Mutants of a minibinder against a bacterial four helix bundle protein

Target, four helix bundle protein: MSLAERIYHLTEQFPSSEKFGLISQLRRAAVSVPSNVAEGYRRRSLKEFQQFLNISIGSIGEIETQIILAGRLRFFQASEQSALLEDLDHLLRMTINLKTKMCR

Starting binder: SEKEIINEQIDLPLFVAKLQGVSPKEIENVALALKAVAKKVSLEEFQEIHAKILDGEVSPEVKEALKEYGISEEEFMKGMEPMRKAAELLQ

Modelled complex:
């Protein structure tokens, strides 16, 4: 199951009042994360590569913040939160580490 | 080190592939091939080879590594498909 599919299923549990709020924002960010990592790898310029990784880093942070909020608001079952956040935190650390090493 | 940077450039897309639901076997196929290539090329050469893979081009260095491990180009590209598809979604 892709990240986008995981987020799609998670947000199905959210109140319909969030259709244009958290639901829309989370689904967009879930596509943005892998897409911008991939686009960075297609670029042959170090500067462009880093710019795309920065976009992914921002989108990961957006998802993490919004999932924590949605969990506090009890929009979904807590058991789904910990595995998703662990995966995203791991991806975030890897992405930041690579970006940092390429700058030095 | 340059090798450390290349290894991290390999590991990040593989973790993305895992998050996109690619099987452990397909991830292993990609990891074996790319890490074998990493031993033979500079950082700049590796970055170009990787970018070509995302454009659908399998460089000679990758073909040699695939042959060494008995991995078909089709099996290799299946493991790379989530990264290729993810890039297409930005267009």
């Amino acid at each position: 199951m892709s990240l986008a599919e995981r987020i799609y299923h998670l947000t199905e549990q959210f109140p319909s009042s969030e259709k244009f709020g958290l639901i829309s924002q989370l689904r967009r960010a879930a596509v943005s994360v892998p897409s911008n990592v991939a686009e960075g790898y297609r670029r042959r310029s170090l500067k462009e590569f880093q710019q795309f990784l920065n976009i992914s880093i921002g989108s990961i942070g957006e998802i993490e913040t919004q999932i924590i909020l949605a969990g506090r608001l009890r929009f979904f079952q807590a058991s789904e939160q910990s595995a998703l956040l662990e995966d995203l935190d791991h991806l975030l650390r890897m992405t930041i580490n690579l970006k940092t090493k390429m700058c030095r | 080190s340059e090798k450390e940077i290349i290894n991290e450039q390999i590991d990040l897309p593989l973790f993305v592939a895992k998050l996109q639901g690619v099987s452990p076997k397909e991830i292993e196929n990609v990891a074996l091939a790319l890490k074998a290539v990493a031993k033979k090329v500079s950082l700049e050469e590796f970055q170009e080879i990787h970018a070509k893979i995302l454009d659908g081009e399998v460089s000679p260095e990758v073909k040699e590594a695939l042959k060494e491990y008995g991995i078909s180009e089709e099996e290799f590209m299946k493991g790379m498909e989530p990264m290729r598809k993810a890039a297409e979604l930005l267009q």

Nothing here is measured at the bench, and every structure and effect is a computed prediction.

1. Q47H/K52Y/M83K/L90Q. Binder Met83 rests on target Val37 and Ala38, and binder Leu90 on target Ser35, Asn36 and Glu39; the other two positions are peripheral. The mutant is predicted to bind far worse than the start, which remains the baseline. No reliable pose emerges. Burying lysine's charge against nonpolar residues is a plausible cause, though not isolated.

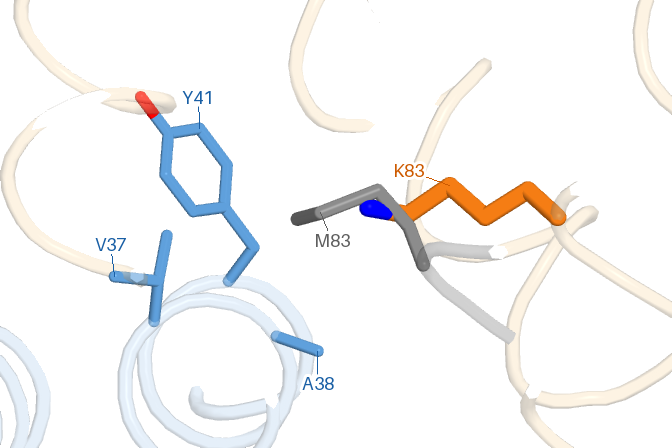
M83K overlaid on the earlier pose, with the old side chain gray, the new one orange and target Val37, Ala38 and Tyr41 blue. Throughout, dashed lines are the polar contacts of just the one model drawn; the text goes by what most predictions agree on, which may be fewer bonds.

2. L19F/L90S. Binder Leu19 touches target Asp87 and Leu91 and shares a backbone hydrogen bond with target Leu3; binder Leu90 covers target Ser35, Asn36 and Glu39. Predicted binding is much weaker. The binder cannot be placed with confidence, so contacts offer no explanation.

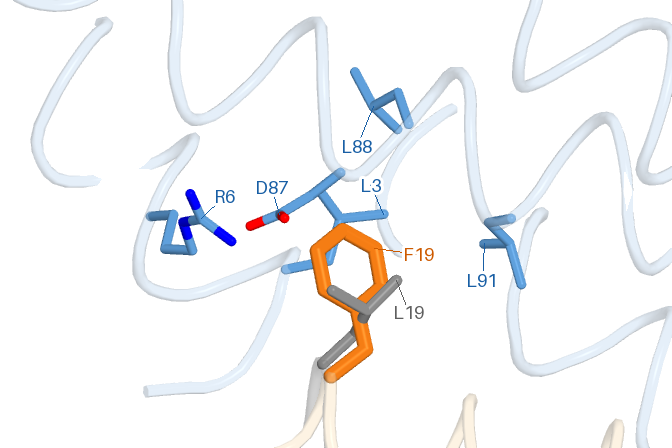
L19F beside target Leu3, Arg6, Asp87, Leu88 and Leu91.

3. E8P/A86P. Binder Glu8 hydrogen-bonds to target Asn97 and forms a salt bridge with target Lys101; binder Ala86 meets target Pro34 and Ser35. The pair is predicted to destabilize the complex severely. No dependable pose results, perhaps because proline, lacking a backbone amide hydrogen, disrupts both contact helices.

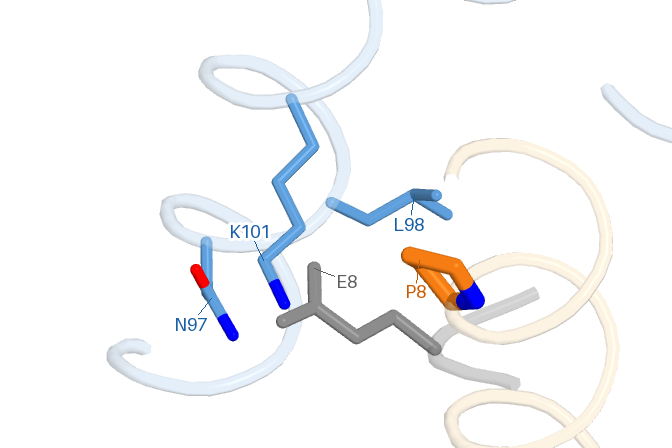
E8P near target Asn97, Leu98 and Lys101.

4. F15Y/L90A. Binder Phe15 lies against target Asp87, His90, Leu91 and Met94, and binder Leu90 against target Ser35, Asn36 and Glu39. This mutant is predicted to bind better and becomes the baseline. Tyrosine keeps the packing except on target Asp87, while alanine gives up target Asn36. The added hydroxyl may suit the patch's polar edge, but either substitution could be responsible.

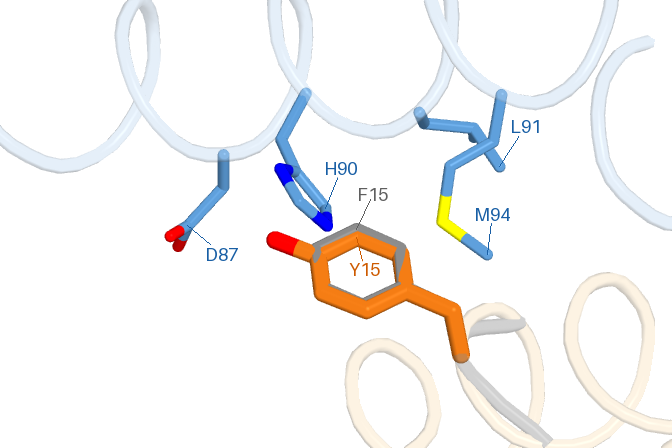
F15Y with target Asp87, His90, Leu91 and Met94.

5. P13M/Q20E. Binder Pro13 touches target Tyr41; binder Gln20 contacts target Pro34 and hydrogen-bonds to the target's Leu3 backbone. The substitutions are predicted to stabilize the complex and are carried forward. Those contacts persist, methionine adds a backbone hydrogen bond to target Tyr41, and binder Gln9 reaches target Phe49. Removing proline may regularize the binder's first helix, and a carboxylate may suit the backbone amide at the start of a target helix.

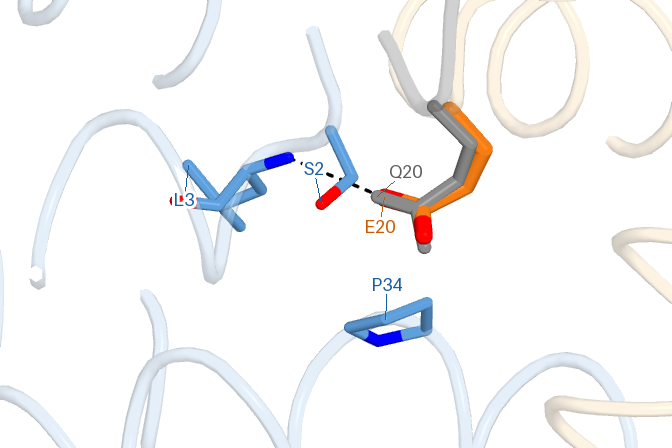
Q20E beside target Ser2, Leu3 and Pro34.

6. Y15L/H50L. Binder Tyr15 covers target His90, Leu91 and Met94, and in this baseline also hydrogen-bonds to the target's Asp87 backbone; binder His50 touches target Tyr41. Predicted binding is essentially unchanged, and the baseline stays. Both leucines preserve the local packing, suggesting that tyrosine's hydrogen bond is dispensable here.

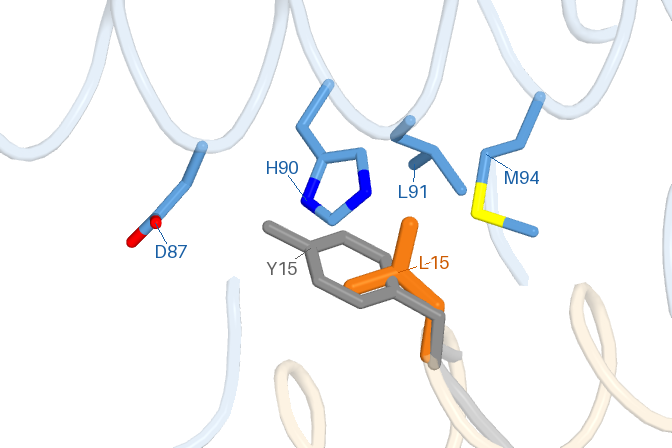
Y15L against target Asp87, His90, Leu91 and Met94.

7. E8I/A87L. Binder Glu8 makes polar links to target Asn97 and Lys101; binder Ala87 sits against target Ala38 and Arg42. The mutant is expected to be a weaker binder. Isoleucine touches target Leu98 and Lys101 but forfeits both polar links. Leucine reaches target Glu39 while binder Ala90 loses its contacts, so crowding may also contribute.

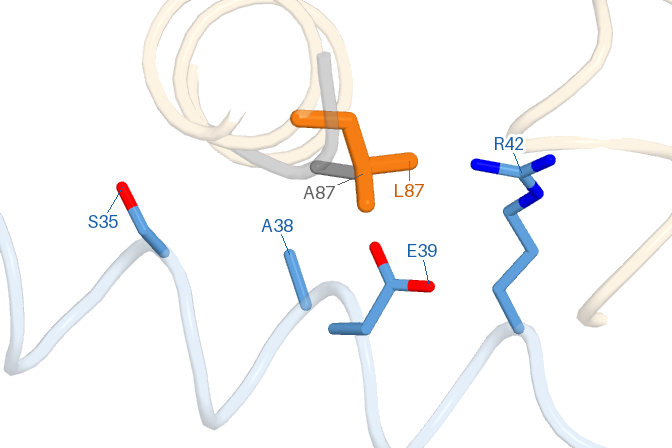
A87L among target Ser35, Ala38, Glu39 and Arg42.

8. E20A/Q47L/A51G/M83A. Binder Glu20 engages target Leu3 and Pro34, binder Ala51 target Arg42, and binder Met83 target Ala38 and Tyr41; binder Gln47 only skims the surface. The set is predicted to diminish binding sharply. Leucine gains target Arg44, Leu46 and Phe49, but the three shortened residues lose nearly all contact, which probably outweighs that gain.

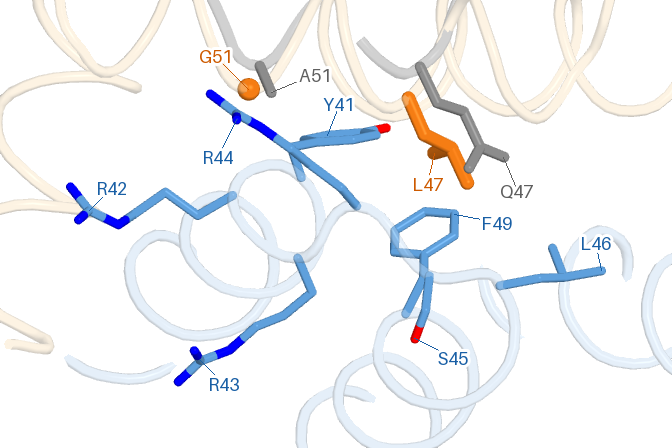
Q47L/A51G near target Tyr41 through Leu46 and Phe49.

9. L43R/A90D. Binder Leu43 touches target Leu46, and binder Ala90 touches target Ser35 and Glu39. Predicted binding is weaker. Arginine keeps its neighbor and adds a hydrogen bond to the target's Arg44 backbone. Aspartate, however, lands close to target Glu39, making charge repulsion the likely cost.

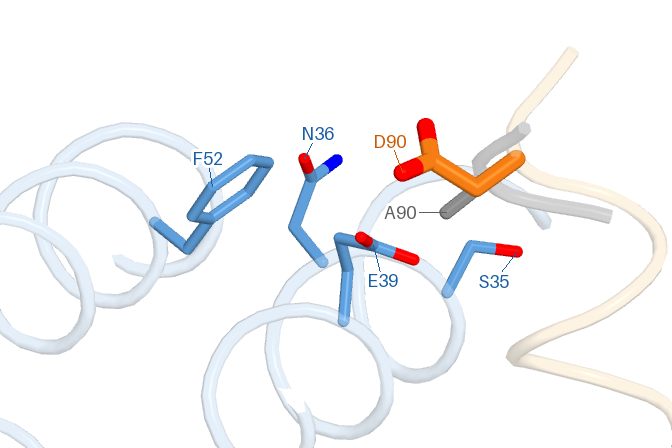
A90D with target Ser35, Asn36, Glu39 and Phe52.

10. L19A/E48Y. Binder Leu19 leans on target Asp87 and Leu91; binder Glu48 forms a salt bridge with target Arg44. The mutant is predicted to bind worse. Alanine offers only a backbone hydrogen bond to target Leu3, tyrosine finds no lasting partner, and binder Glu20 loses its hydrogen bond. Lost packing and lost polar links could both matter.

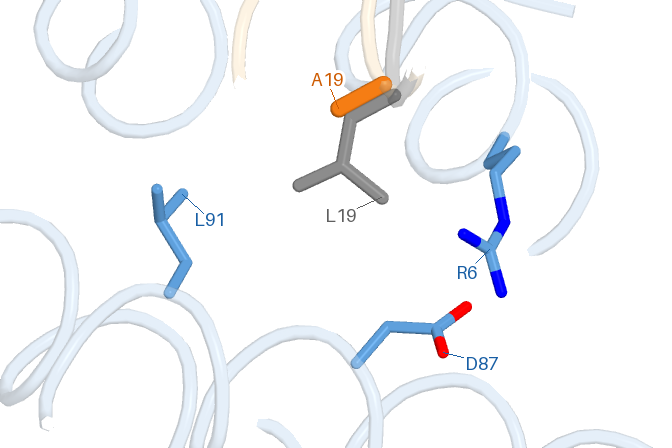
L19A near target Arg6, Asp87 and Leu91.

11. E20L/A51D. Binder Glu20 bonds to the target's Leu3 backbone and touches its Pro34; binder Ala51 meets target Arg42. The pair is predicted to destabilize the complex. Leucine retains the packing but cannot make the hydrogen bond. Aspartate touches target Arg42 without forming a salt bridge, and binder Glu48 loses its own, so the polar losses seem uncompensated.

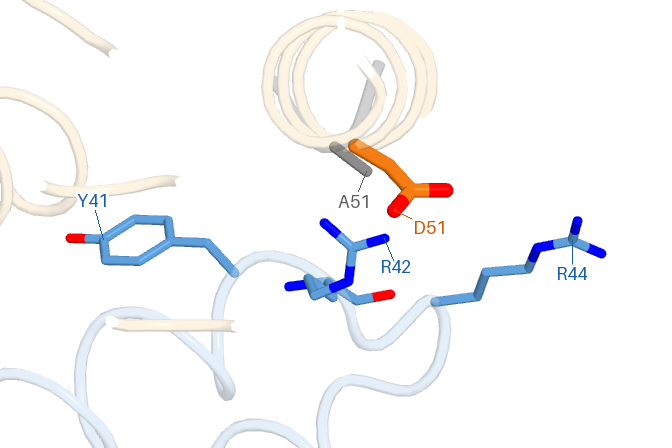
A51D beside target Tyr41, Arg42 and Arg44.

12. E8I/Y15L/A87L/L89A. Binder Glu8 engages target Asn97 and Lys101, binder Tyr15 the patch around target Leu91, and binder Ala87 target Ala38 and Arg42; binder Leu89 grazes target Val31 and Ser35. A much weaker binder is expected. The polar bonds from binder positions 8 and 15 vanish, and binder Leu12 and Val16 lose target Val37 and Pro34, respectively. Changes tolerable elsewhere may compound the defects of mutant 7.

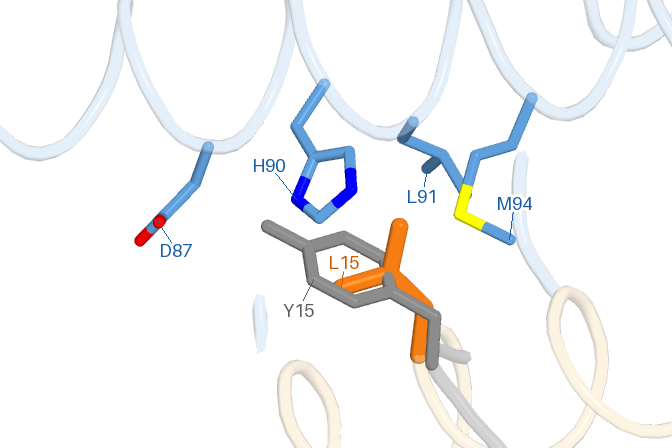
Y15L facing target Asp87, His90, Leu91 and Met94.

13. L19M/E20A. Binder Leu19 contacts target Asp87 and Leu91, while binder Glu20 contacts target Leu3 and Pro34. The mutant is predicted to bind far worse. Methionine keeps its partners and adds target Leu3, but alanine merely brushes the target's first two residues. As in mutant 8, losing glutamate's hydrogen bond and packing is a likely cause.

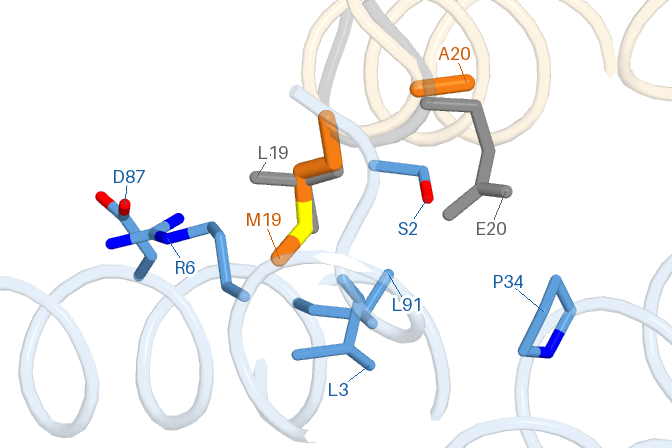
L19M/E20A with target Ser2, Leu3, Arg6, Pro34, Asp87 and Leu91.

14. E8D/A17L/H50M/L89A. Binder Glu8 bonds to target Asn97 and Lys101, and binder His50 touches target Tyr41; binder Ala17 and Leu89 make little or no contact. The set is predicted to boost binding and becomes the baseline. Aspartate preserves both polar links, while the other new residues hardly reach the target, if at all. The contacts do not explain the gain.

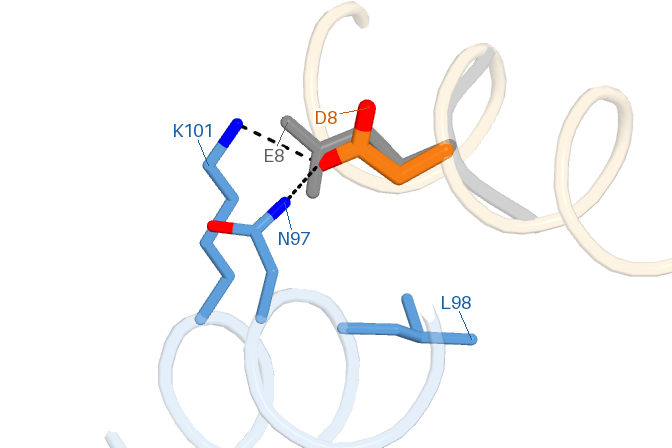
E8D beside target Asn97, Leu98 and Lys101.

15. L19F/E20S. Binder Leu19 rests on target Asp87 and Leu91; binder Glu20 touches target Ser2 and Pro34 and bonds to the target's Leu3 backbone. Predicted binding is weaker. Phenylalanine adds packing against target Leu3 and Leu88, but serine only grazes target Ser2 and is probably too short to replace glutamate.

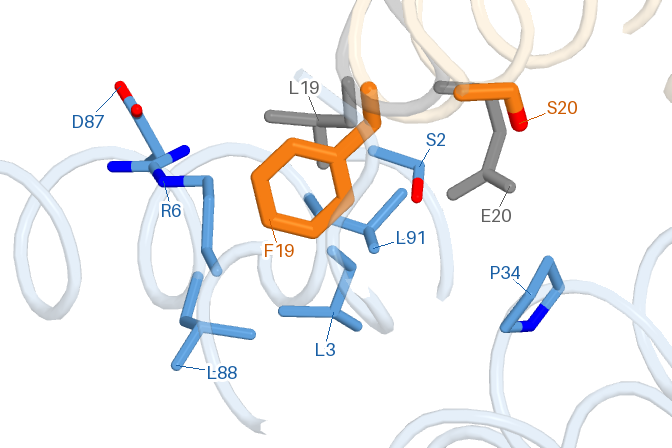
L19F/E20S among target Ser2, Leu3, Arg6, Pro34, Asp87, Leu88 and Leu91.

16. D8E/L12N. Binder Asp8 bonds to target Asn97 and Lys101; binder Leu12 nestles against target Val37 and Leu98. The pair is predicted to diminish binding. Glutamate keeps the salt bridge but not the hydrogen bond. Asparagine bonds to target Thr95 and loses target Val37, probably a poor trade in a largely nonpolar site.

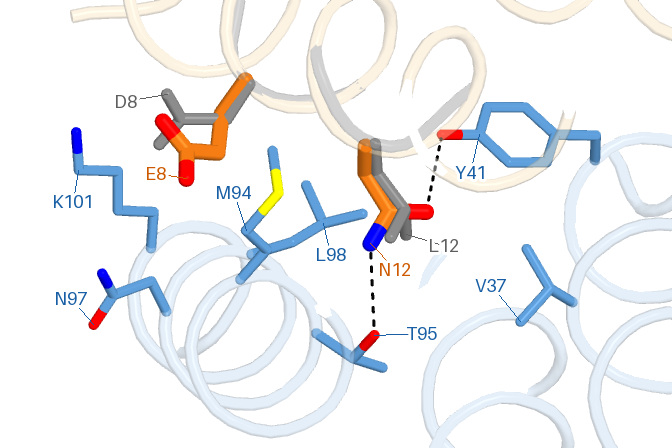
D8E/L12N with target Val37, Tyr41, Met94, Thr95, Asn97, Leu98 and Lys101.

The best design is mutant 14, which carries E8D/P13M/F15Y/A17L/Q20E/H50M/L89A/L90A and is predicted to bind far better than the start.

Final binder: SEKEIINDQIDLMLYVLKLEGVSPKEIENVALALKAVAKKVSLEEFQEIMAKILDGEVSPEVKEALKEYGISEEEFMKGMEPMRKAAEAAQ

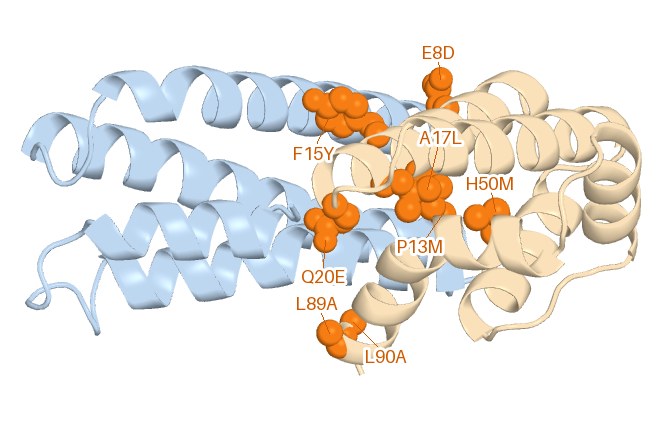
The whole final complex, with the target pale blue, the binder pale orange and side chains that differ from the start as orange spheres.

Against this target, the predictions favor a first binder helix with a hydrophobic middle and polar anchors on either side, although no substitution is tested alone. Binder Leu12, Met13, Tyr15 and Leu19 cover target Val37, Tyr41, Leu91, Met94 and Leu98. An acidic residue at binder position 8 engages target Asn97 and Lys101, and glutamate at binder position 20 reaches the target's Leu3 backbone.

Elsewhere, the predictions favor acidic binder residues, Glu48 and Asp55, opposite target Arg44 and Arg42. They also favor a sizable nonpolar side chain at binder position 83 and small ones at 86, 87 and 90, along the target helix bearing Ser35 and Ala38. They argue against introducing proline into contact helices, shortening binder residues 19, 20 or 83, making binder positions 12 or 83 polar, replacing the acidic anchors with nonpolar residues, and placing negative charge beside target Glu39.